# Designing a minibinder against a DUF2383 protein

A lone tyrosine stands out on the mostly helical binding site of this DUF2383 domain-containing protein from unclassified Elusimicrobiota. It lies between positively charged side chains and a patch of glycine, alanine and valine. All structures and outcomes here, including every statement about binding, come from computation rather than experiment.

Target sequence: MTLKELIRAAISGEMEDISACKVDIVAFGAAPGGQKPAELYEKLIEEKRTRLLDLGRIFKEGTGFRQRAIPHARSLEASLRARAARAGAAAVVYADLMKVMNKPEFKAVMKALSERERAVYAEVKAMQAELKKD

Starting 92-residue binder: KKSLYSFFKSKSSKGGEDSALKYAYLRLLMAFVRKKFGLSSDSSDDIISSDSLSVSVSDFKSYLKENRGEIFDDEDIDDIVDFLKDFKKYAS

The predicted pose of the binder on its target:
């Protein structure tokens, strides 16, 4: 896979994650235990929209958001699991992008994105664990 | 010959966009295979194929736990290993 294909996969993955967050907020935001996950998902949507603009500038790619046809998760627990898995995956992708970028300022952006996704992973796993106490 | 990348493409062929999740699974498996067999990081993704390699499920799980445990728990690792098992079926 070329560097350009990796970049496009990362951008598409962000749009899929925004789309999934949106539908899961609607499905689970009012459900028992759903308020804190929904608050996080709203924050992630805004953060990832800003991220797409940055990626578009860095990689000179079209990053206009289009809602993807993604069904909501089967449950709030499944939604949290999917968010954690996507965060872990994104952390790997951005760490790999950091290693192959030549410009120090772009490496710093990829490093920061990878670290942010690790933090999101930890936060979502904590929410998942809290839900299972019920 | 069937490669890890051609497998990834085949899993995505039903008109869906490739997800970052499945792409990350591909990258993790490719990194393990390259490390296990001493292949260059400069190698084409298409070089890694079933004909060239025997990949242990147990060794891959150990690699993930040792190297990625802070962002993949045991349940996540099982999902990633299922991607490897599907590749073995595809390549057989």
């Amino acid at each position: 896979m070329t560097l350009k294909e990796l970049i496009r996969a990362a951008i598409s993955g962000e749009m899929e994650d925004i789309s999934a967050c949106k539908v899961d907020i609607v499905a689970f935001g009012a459900a028992p235990g759903g308020q804190k996950p929904a608050e996080l998902y709203e924050k992630l949507i805004e953060e990832k929209r800003t991220r797409l603009l940055d990626l578009g500038r860095i990689f000179k790619e079209g990053t206009g958001f289009r809602q993807r046809a993604i069904p909501h998760a089967r449950s709030l627990e499944a939604s949290l699991r999917a968010r954690a898995a996507r965060a872990g995956a994104a952390a790997v992708v951005y760490a790999d992008l950091m290693k192959v970028m030549n410009k120090p300022e772009f490496k710093a952006v990829m490093k920061a994105l990878s670290e942010r996704e690790r933090a999101v992973y930890a936060e979502v796993k904590a929410m998942q664990a809290e839900l299972k106490k019920d | 010959k069937k490669s890890l990348y051609s497998f990834f493409k085949s899993k995505s062929s039903k008109g869906g966009e490739d997800s970052a999740l499945k792409y990350a699974y591909l990258r993790l498996l490719m990194a393990f295979v390259r490390k296990k067999f001493g292949l260059s990081s400069d190698s084409s993704d298409d070089i890694i194929s079933s004909d060239s390699l025997s990949v242990s499920v147990s060794d891959f799980k150990s690699y993930l736990k040792e190297n990625r445990g802070e962002i993949f728990d045991d349940e996540d690792i099982d999902d990633i290993v299922d991607f490897l098992k599907d590749f073995k079926k595809y390549a057989s």

Mutations always belong to the binder, and the partners they touch belong to the target. Each candidate is made from the best design so far and compared with it.

## F8W, S10N and A24G

In helix 1, Phe8 rests against target Met1 and Ser10 has no lasting partner, while Ala24 in helix 2 meets Ala89. What follows from F8W, S10N and A24G?

Predicted affinity is higher, and all three are carried forward. The pose shifts, with Trp8 lying against Glu5 and Ala9, Gly24 grazing Ala89, and Asn10 unengaged. A broader ring and a smaller helix face may seat the binder better, though neither is tested alone.

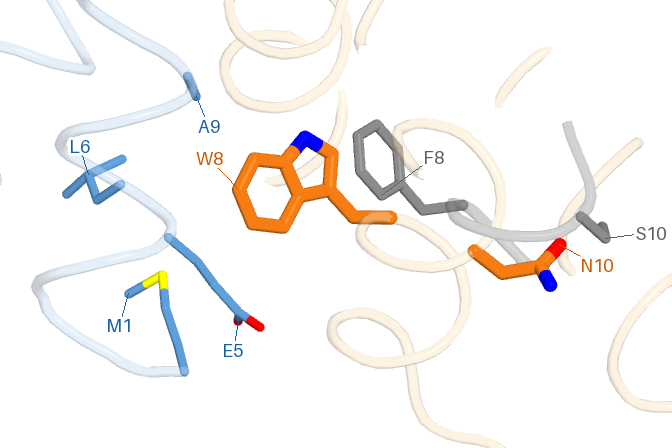
F8W and S10N near target Met1, Glu5, Leu6 and Ala9, with old side chains gray, new ones orange and target residues blue. Only one of the repeated predictions is pictured each time, with dashes for its possible hydrogen bonds; only those that persist from model to model count as bonds in the text.

## W8V, Y23W and D79K

Trp8 covers target Glu5 and Ala9. Tyr23 in helix 2 contacts Met1, Leu6, Val92 and Val93 and hydrogen-bonds to Asp96, while Asp79 in helix 5 has no steady partner. How do W8V, Y23W and D79K fare?

Predicted affinity is much lower, and no reliable pose emerges. Lost coverage at position 8 or crowding at 23 could be responsible.

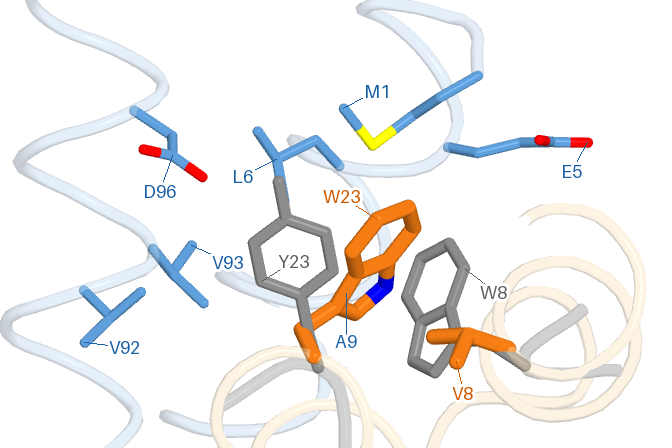
Y23W and W8V overlaid on the earlier pose, near target Met1, Glu5, Leu6, Ala9 and Asp96.

## Y5F, I71V and D82S

Tyr5 leans on target Met1, Ile71 in helix 4 meets Tyr121 and bonds through its backbone to Lys125, and Asp82 has no regular contact. What do Y5F, I71V and D82S do?

They leave predicted affinity far lower, with the binder's placement uncertain. Valine may be too short for this spot, but the other mutations could also contribute.

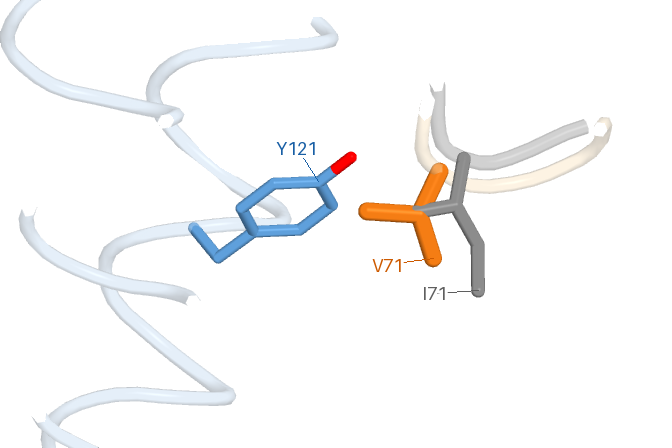
I71V overlaid on the earlier pose beside target Tyr121.

## A20G and I71L

Ala20 in helix 2 skims target Ala9, Gly13, Ala89 and Val93, and Ile71 still meets Tyr121 and Lys125. What happens with A20G and I71L?

Predicted affinity is much higher, and both are kept. In a shifted pose, Gly20 and neighboring Ser19 hydrogen-bond to target Glu16. Leu71 nestles against Arg118 and Tyr121, with a backbone bond to the latter. Removing a methyl group plausibly lets helix 2 approach Glu16.

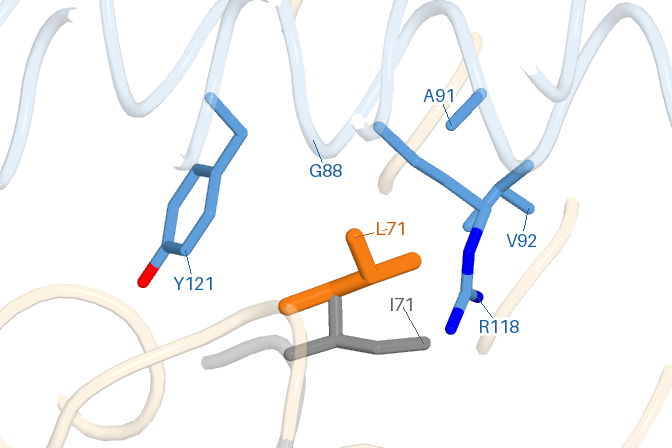
I71L, with the old binder overlaid on the new pose, near target Gly88, Val92, Arg118 and Tyr121.

## Y23F, L26N and L71V

Tyr23 now lies across target Met1, Leu6, Ala9 and Val93, Leu26 brushes Met1, and Leu71 meets Arg118 and Tyr121. Where do Y23F, L26N and L71V lead?

The candidate has far lower predicted affinity and no dependable pose. Asparagine is a polar partner for methionine, and valine again shortens position 71, so either might weaken packing.

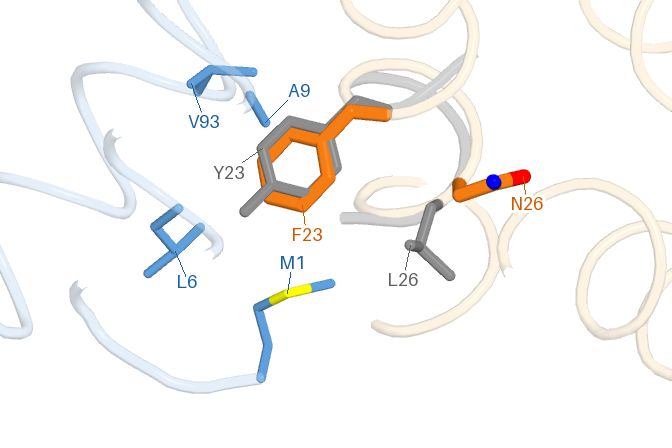
Y23F and L26N near target Met1, Leu6, Ala9 and Val93.

## Y23D, R27G and L71F

Tyr23 and Leu71 hold those same contacts, and Arg27 in helix 2 forms a salt bridge with target Asp96. What is the effect of Y23D, R27G and L71F?

Predicted affinity ends up much lower, without a trustworthy pose. Possible causes include a charge in a nonpolar patch, the missing salt bridge and an oversized ring.

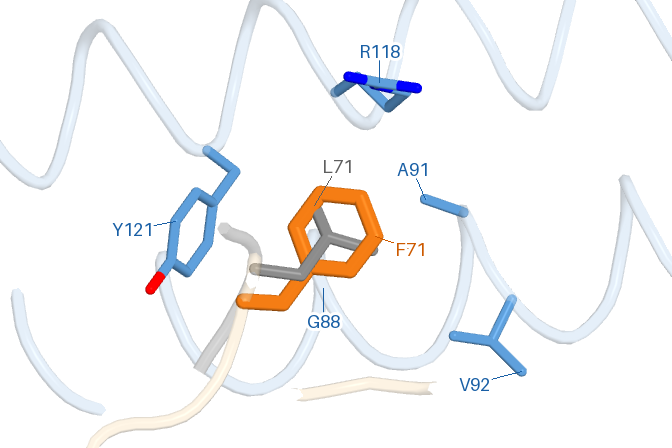
L71F near target Gly88, Ala91, Val92, Arg118 and Tyr121.

## E17S, F72I and D73V

Among the binder's loop residues, Glu17 grazes target Glu16, Phe72 covers Gly88 and Val92, and Asp73 pairs with Lys125. How does the design respond to E17S, F72I and D73V?

Its predicted affinity is far lower, and its position is unresolved. Isoleucine may cover the exposed glycine less well than a flat ring, and valine cannot form a salt bridge.

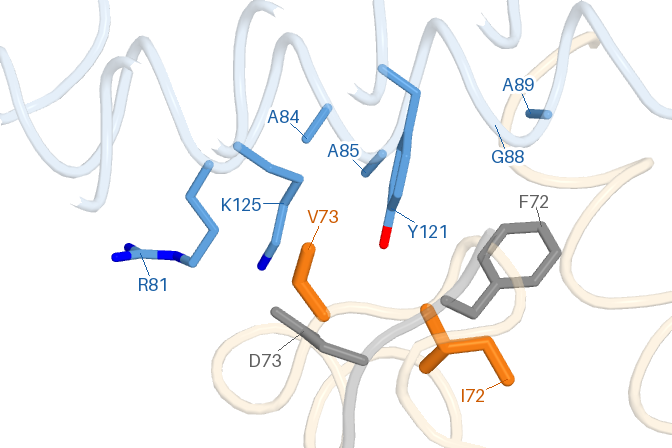
F72I and D73V near target Ala85, Gly88, Tyr121 and Lys125.

## Y25P, F72Y and D79H

Tyr25 in helix 2 has no steady partner, Phe72 sits over target Gly88 and Val92, and Asp79 now pairs with Arg81. What comes of Y25P, F72Y and D79H?

No convincing pose is found, and predicted affinity is much lower. Proline may disrupt the helix, which prevents a separate verdict on the added hydroxyl or the lost acid.

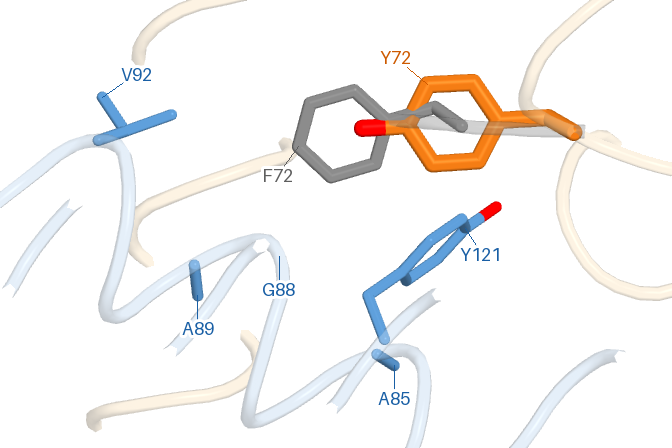
F72Y near target Ala85, Gly88, Ala89, Val92 and Tyr121.

## D18N, R27G and E70K

Binder Asp18, Arg27 and Glu70 form salt bridges with target Arg86, Asp96 and Arg118 respectively, and Asp18 also lies near the like-charged Glu16. What do D18N, R27G and E70K bring?

They bring much lower predicted affinity. The pose shifts and the replacements make only glancing contacts. Losing these charge pairs together is the likely cost.

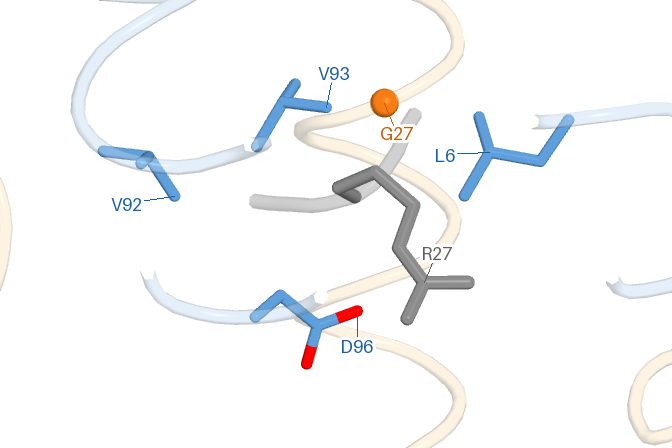
R27G near target Leu6, Val92, Val93 and Asp96.

## E17R, F72M and E75L

Glu17 skims target Glu16, Phe72 covers Gly88 and Val92, and Glu75 in helix 5 pairs with Arg81. How do E17R, F72M and E75L compare?

Predicted affinity is far lower, with no credible placement. The candidate gives up a ring and a salt bridge, and Arg17 may be repelled by nearby target arginines.

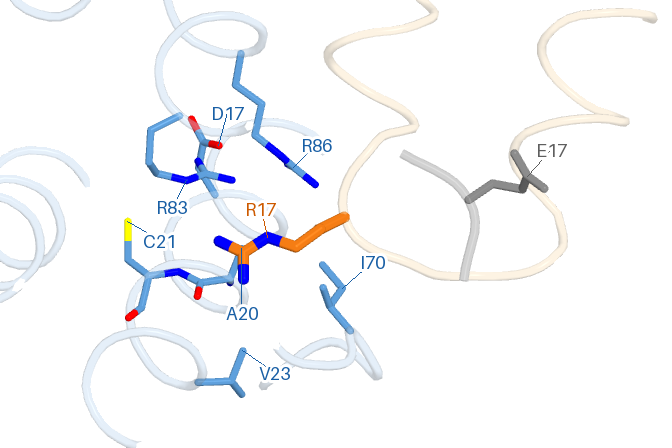
E17R overlaid on the earlier pose, near target Asp17, Ile70, Arg83 and Arg86.

## Y23A

Tyr23 spreads over target Met1, Leu6, Ala9 and Val93. What does Y23A do by itself?

Predicted affinity is higher, so the mutation stays. Ala23 only brushes those residues, but Trp8 and Leu26 now settle against target Met1. Ser19 gains a hydrogen bond to Ser12, while Gly20 loses its bond to Glu16. A small nonpolar side chain seems to let its neighbors fit better.

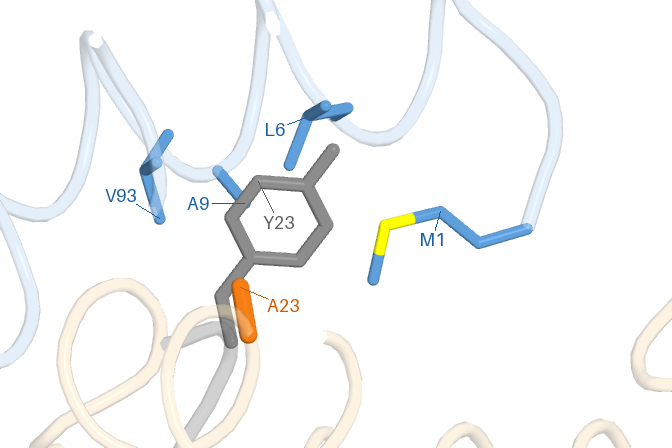
Y23A near target Met1, Leu6, Ala9 and Val93.

## S19D and R68Q

Ser19 in helix 2 hydrogen-bonds to target Ser12 and Glu16, and Arg68 in the binder's helix 4 grazes Val92. What results from S19D and R68Q?

The result is much lower predicted affinity in a different pose. Asp19 merely brushes Arg86, and Gln68 bonds to Arg118. Repulsion between the new aspartate and target Glu16 is a reasonable suspect.

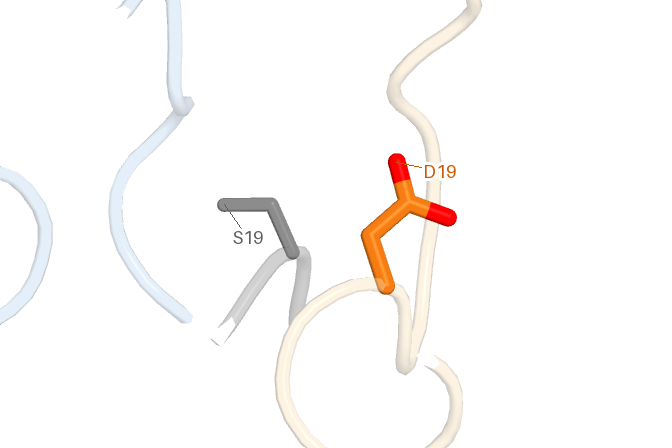
S19D, with the old binder overlaid on the new pose and no target residue close enough to draw.

## D18E, G24A and E70R

Asp18 bonds to target Glu16 through the backbone and pairs with Arg86. Gly24 skims Ala89, Val92 and Val93, and Glu70 pairs with Arg118. What changes with D18E, G24A and E70R?

Predicted affinity is far lower. In the shifted pose, Glu18 has no steady partner, Ala24 meets Arg86, and Arg70 hardly reaches Arg118 or Tyr121. Charge reversal and renewed bulk may both hurt.

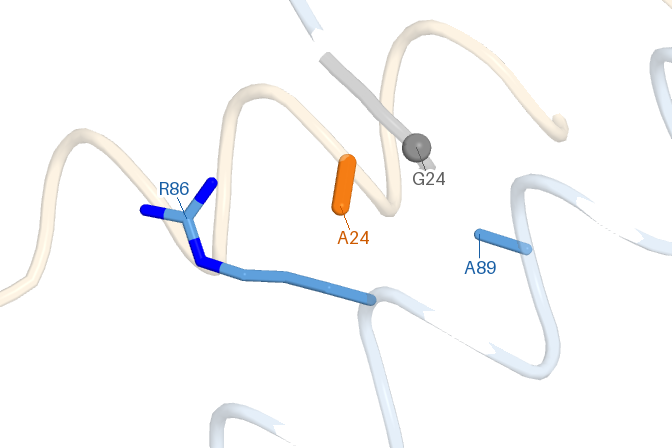
G24A, with the old binder overlaid on the new pose, near target Arg86 and Ala89.

## I47E, R68Y and D76F

Ile47 in helix 3 has no lasting contact, and binder Arg68 grazes target Val92. Asp76 in helix 5 hydrogen-bonds to Tyr121 and pairs with Lys125. How do I47E, R68Y and D76F turn out?

This candidate has higher predicted affinity and becomes the best design so far. Phe76 lies against Ala85, Gly88 and Tyr121, and Phe72 and Asp73 also engage that tyrosine. Glu47 and Tyr68 find no steady partners, so aromatic packing is the likeliest explanation, though it is not isolated.

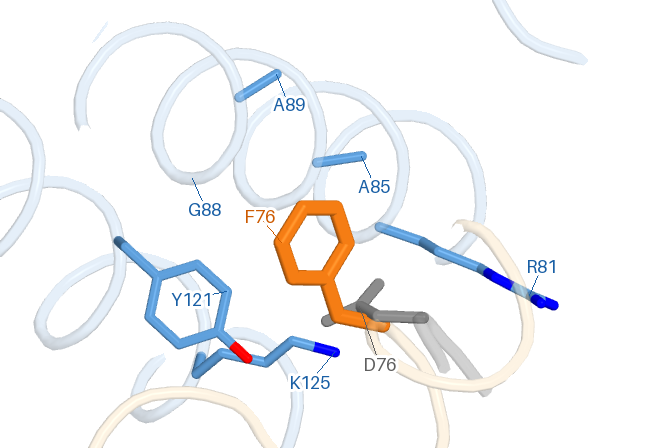
D76F near target Arg81, Ala85, Gly88, Tyr121 and Lys125.

## K9V, G24E and R27H

Lys9 brushes target Glu5, Gly24 skims Ala89, Val92 and Val93, and Arg27 touches Leu6 while pairing with Asp96. What about K9V, G24E and R27H?

Predicted affinity is much lower, and the pose is undetermined. Glutamate probably crowds a tight nonpolar spot, while histidine lacks arginine's reach and dependable charge.

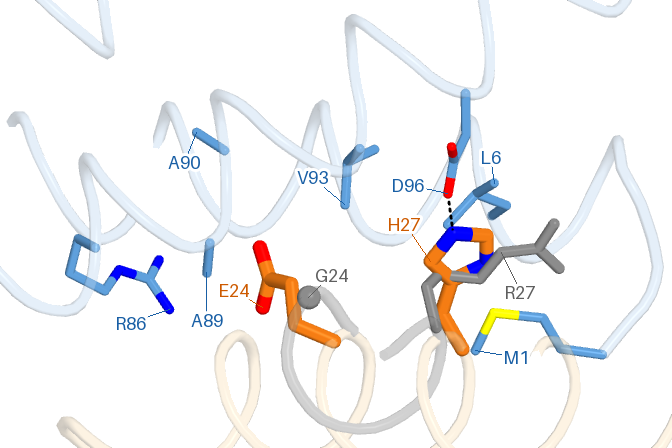
R27H and G24E near target Leu6, Ala89, Val93 and Asp96.

## L26I

Leu26 in helix 2 rests on target Met1. What does L26I do?

Predicted affinity is essentially unchanged, and leucine is retained. Ile26 makes the same contact, suggesting that either branching pattern suits the flexible methionine.

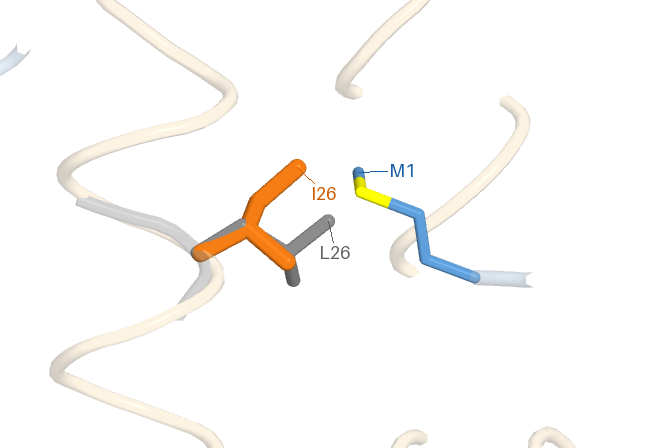
L26I beside target Met1.

## S19A and L71I

Ser19 bonds to target Glu16 through both side chain and backbone, and Leu71 leans on Arg118. How do S19A and L71I perform?

Predicted affinity holds about level, so neither is adopted. Ala19 keeps the backbone bond and Ile71 still meets Arg118. The hydroxyl appears dispensable, and the tolerance for isoleucine hints that A20G drove the earlier gain, although the surroundings have since changed.

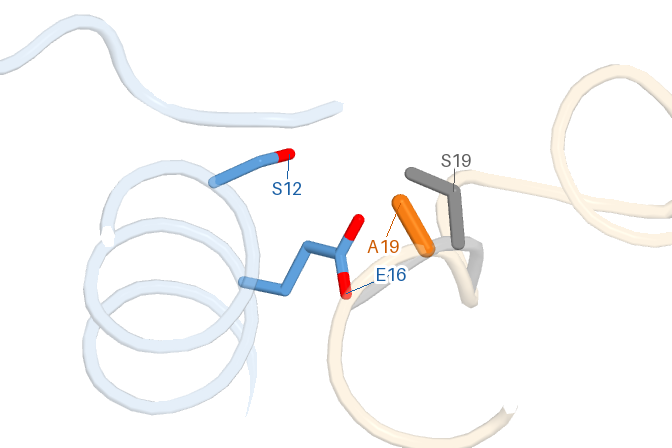
S19A near target Ser12 and Glu16.

## Y25R

Tyr25 in helix 2 makes only slight contact with target Ala85. What is the consequence of Y25R?

Predicted affinity is far lower. Arg25 has no steady partner, and elsewhere the binder loses backbone bonds to Arg86 and Glu16, along with Phe72's contact with Tyr121. The tyrosine's own contact does not explain so large a loss, and it may instead support the binder's fold.

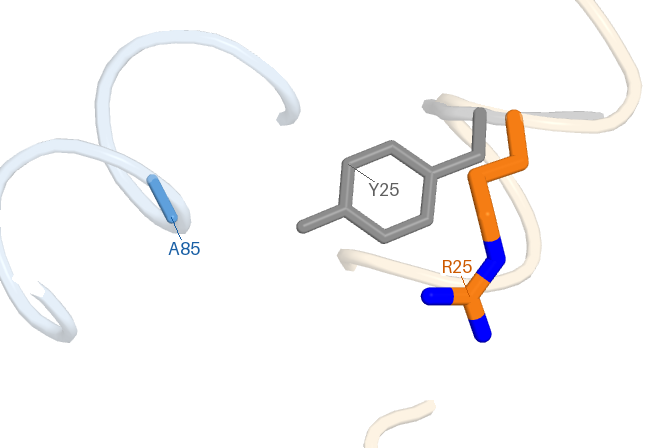
Y25R beside target Ala85.

## E17H and D73Y

Glu17, though close to target Glu16, now pairs with target Arg68 and makes backbone bonds to Ala69 and Arg86. Asp73 bonds to Tyr121 and pairs with Lys125. What do E17H and D73Y yield?

Predicted affinity is lower, and both are dropped. His17 touches Ile70 and keeps the Arg86 bond, while Tyr73 lies against Tyr121 and Lys125. The new packing apparently fails to repay the lost salt bridges.

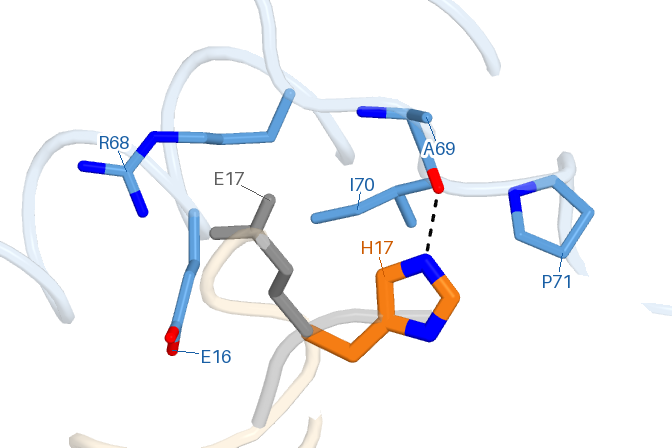
E17H near target Glu16, Arg68, Ala69, Ile70 and Pro71.

## What this target wants from a binder

The best design overall carries F8W, S10N, A20G, Y23A, A24G, I47E, R68Y, I71L and D76F. Its predicted affinity is far higher than the starting design's, and its interface is modelled with confidence.

Final sequence: KKSLYSFWKNKSSKGGEDSGLKAGYLRLLMAFVRKKFGLSSDSSDDEISSDSLSVSVSDFKSYLKENYGELFDDEFIDDIVDFLKDFKKYAS

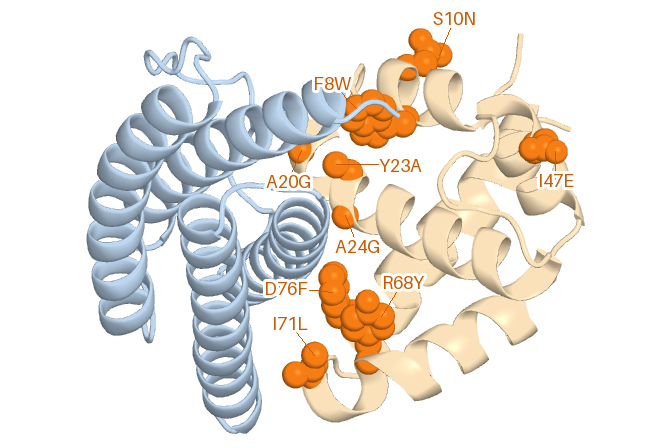
The final complex, with the target pale blue, the binder pale orange and side chains that differ from the start as orange spheres.

The predictions favor small residues where helix 2 approaches the target: glycine at binder positions 20 and 24, alanine at 23, and serine or alanine at 19, where the backbone bonds to target Glu16. Larger nonpolar groups surround them, with Tyr5, Trp8 and leucine or isoleucine at 26 against target Met1, Leu21 on Ala85, and Leu28 on Val92.

Around target Gly88 and Tyr121, the favored binder side chains are phenylalanines at 72 and 76, with leucine or isoleucine at 71 against Arg118. Complementary charges complete the modelled interface: binder Arg27 pairs with target Asp96, Glu17 with Arg68, Asp73 with Lys125, and Glu75 and Asp79 with Arg81.

The predictions argue against bulk or acids at the close-fitting helix 2 positions, valine at 71, removing or reversing paired charges, and replacing Tyr25 despite its slight contact. Most of these preferences are inferred from grouped mutations. Only the gain from Y23A, the tolerance of L26I and the loss from Y25R are seen in isolation.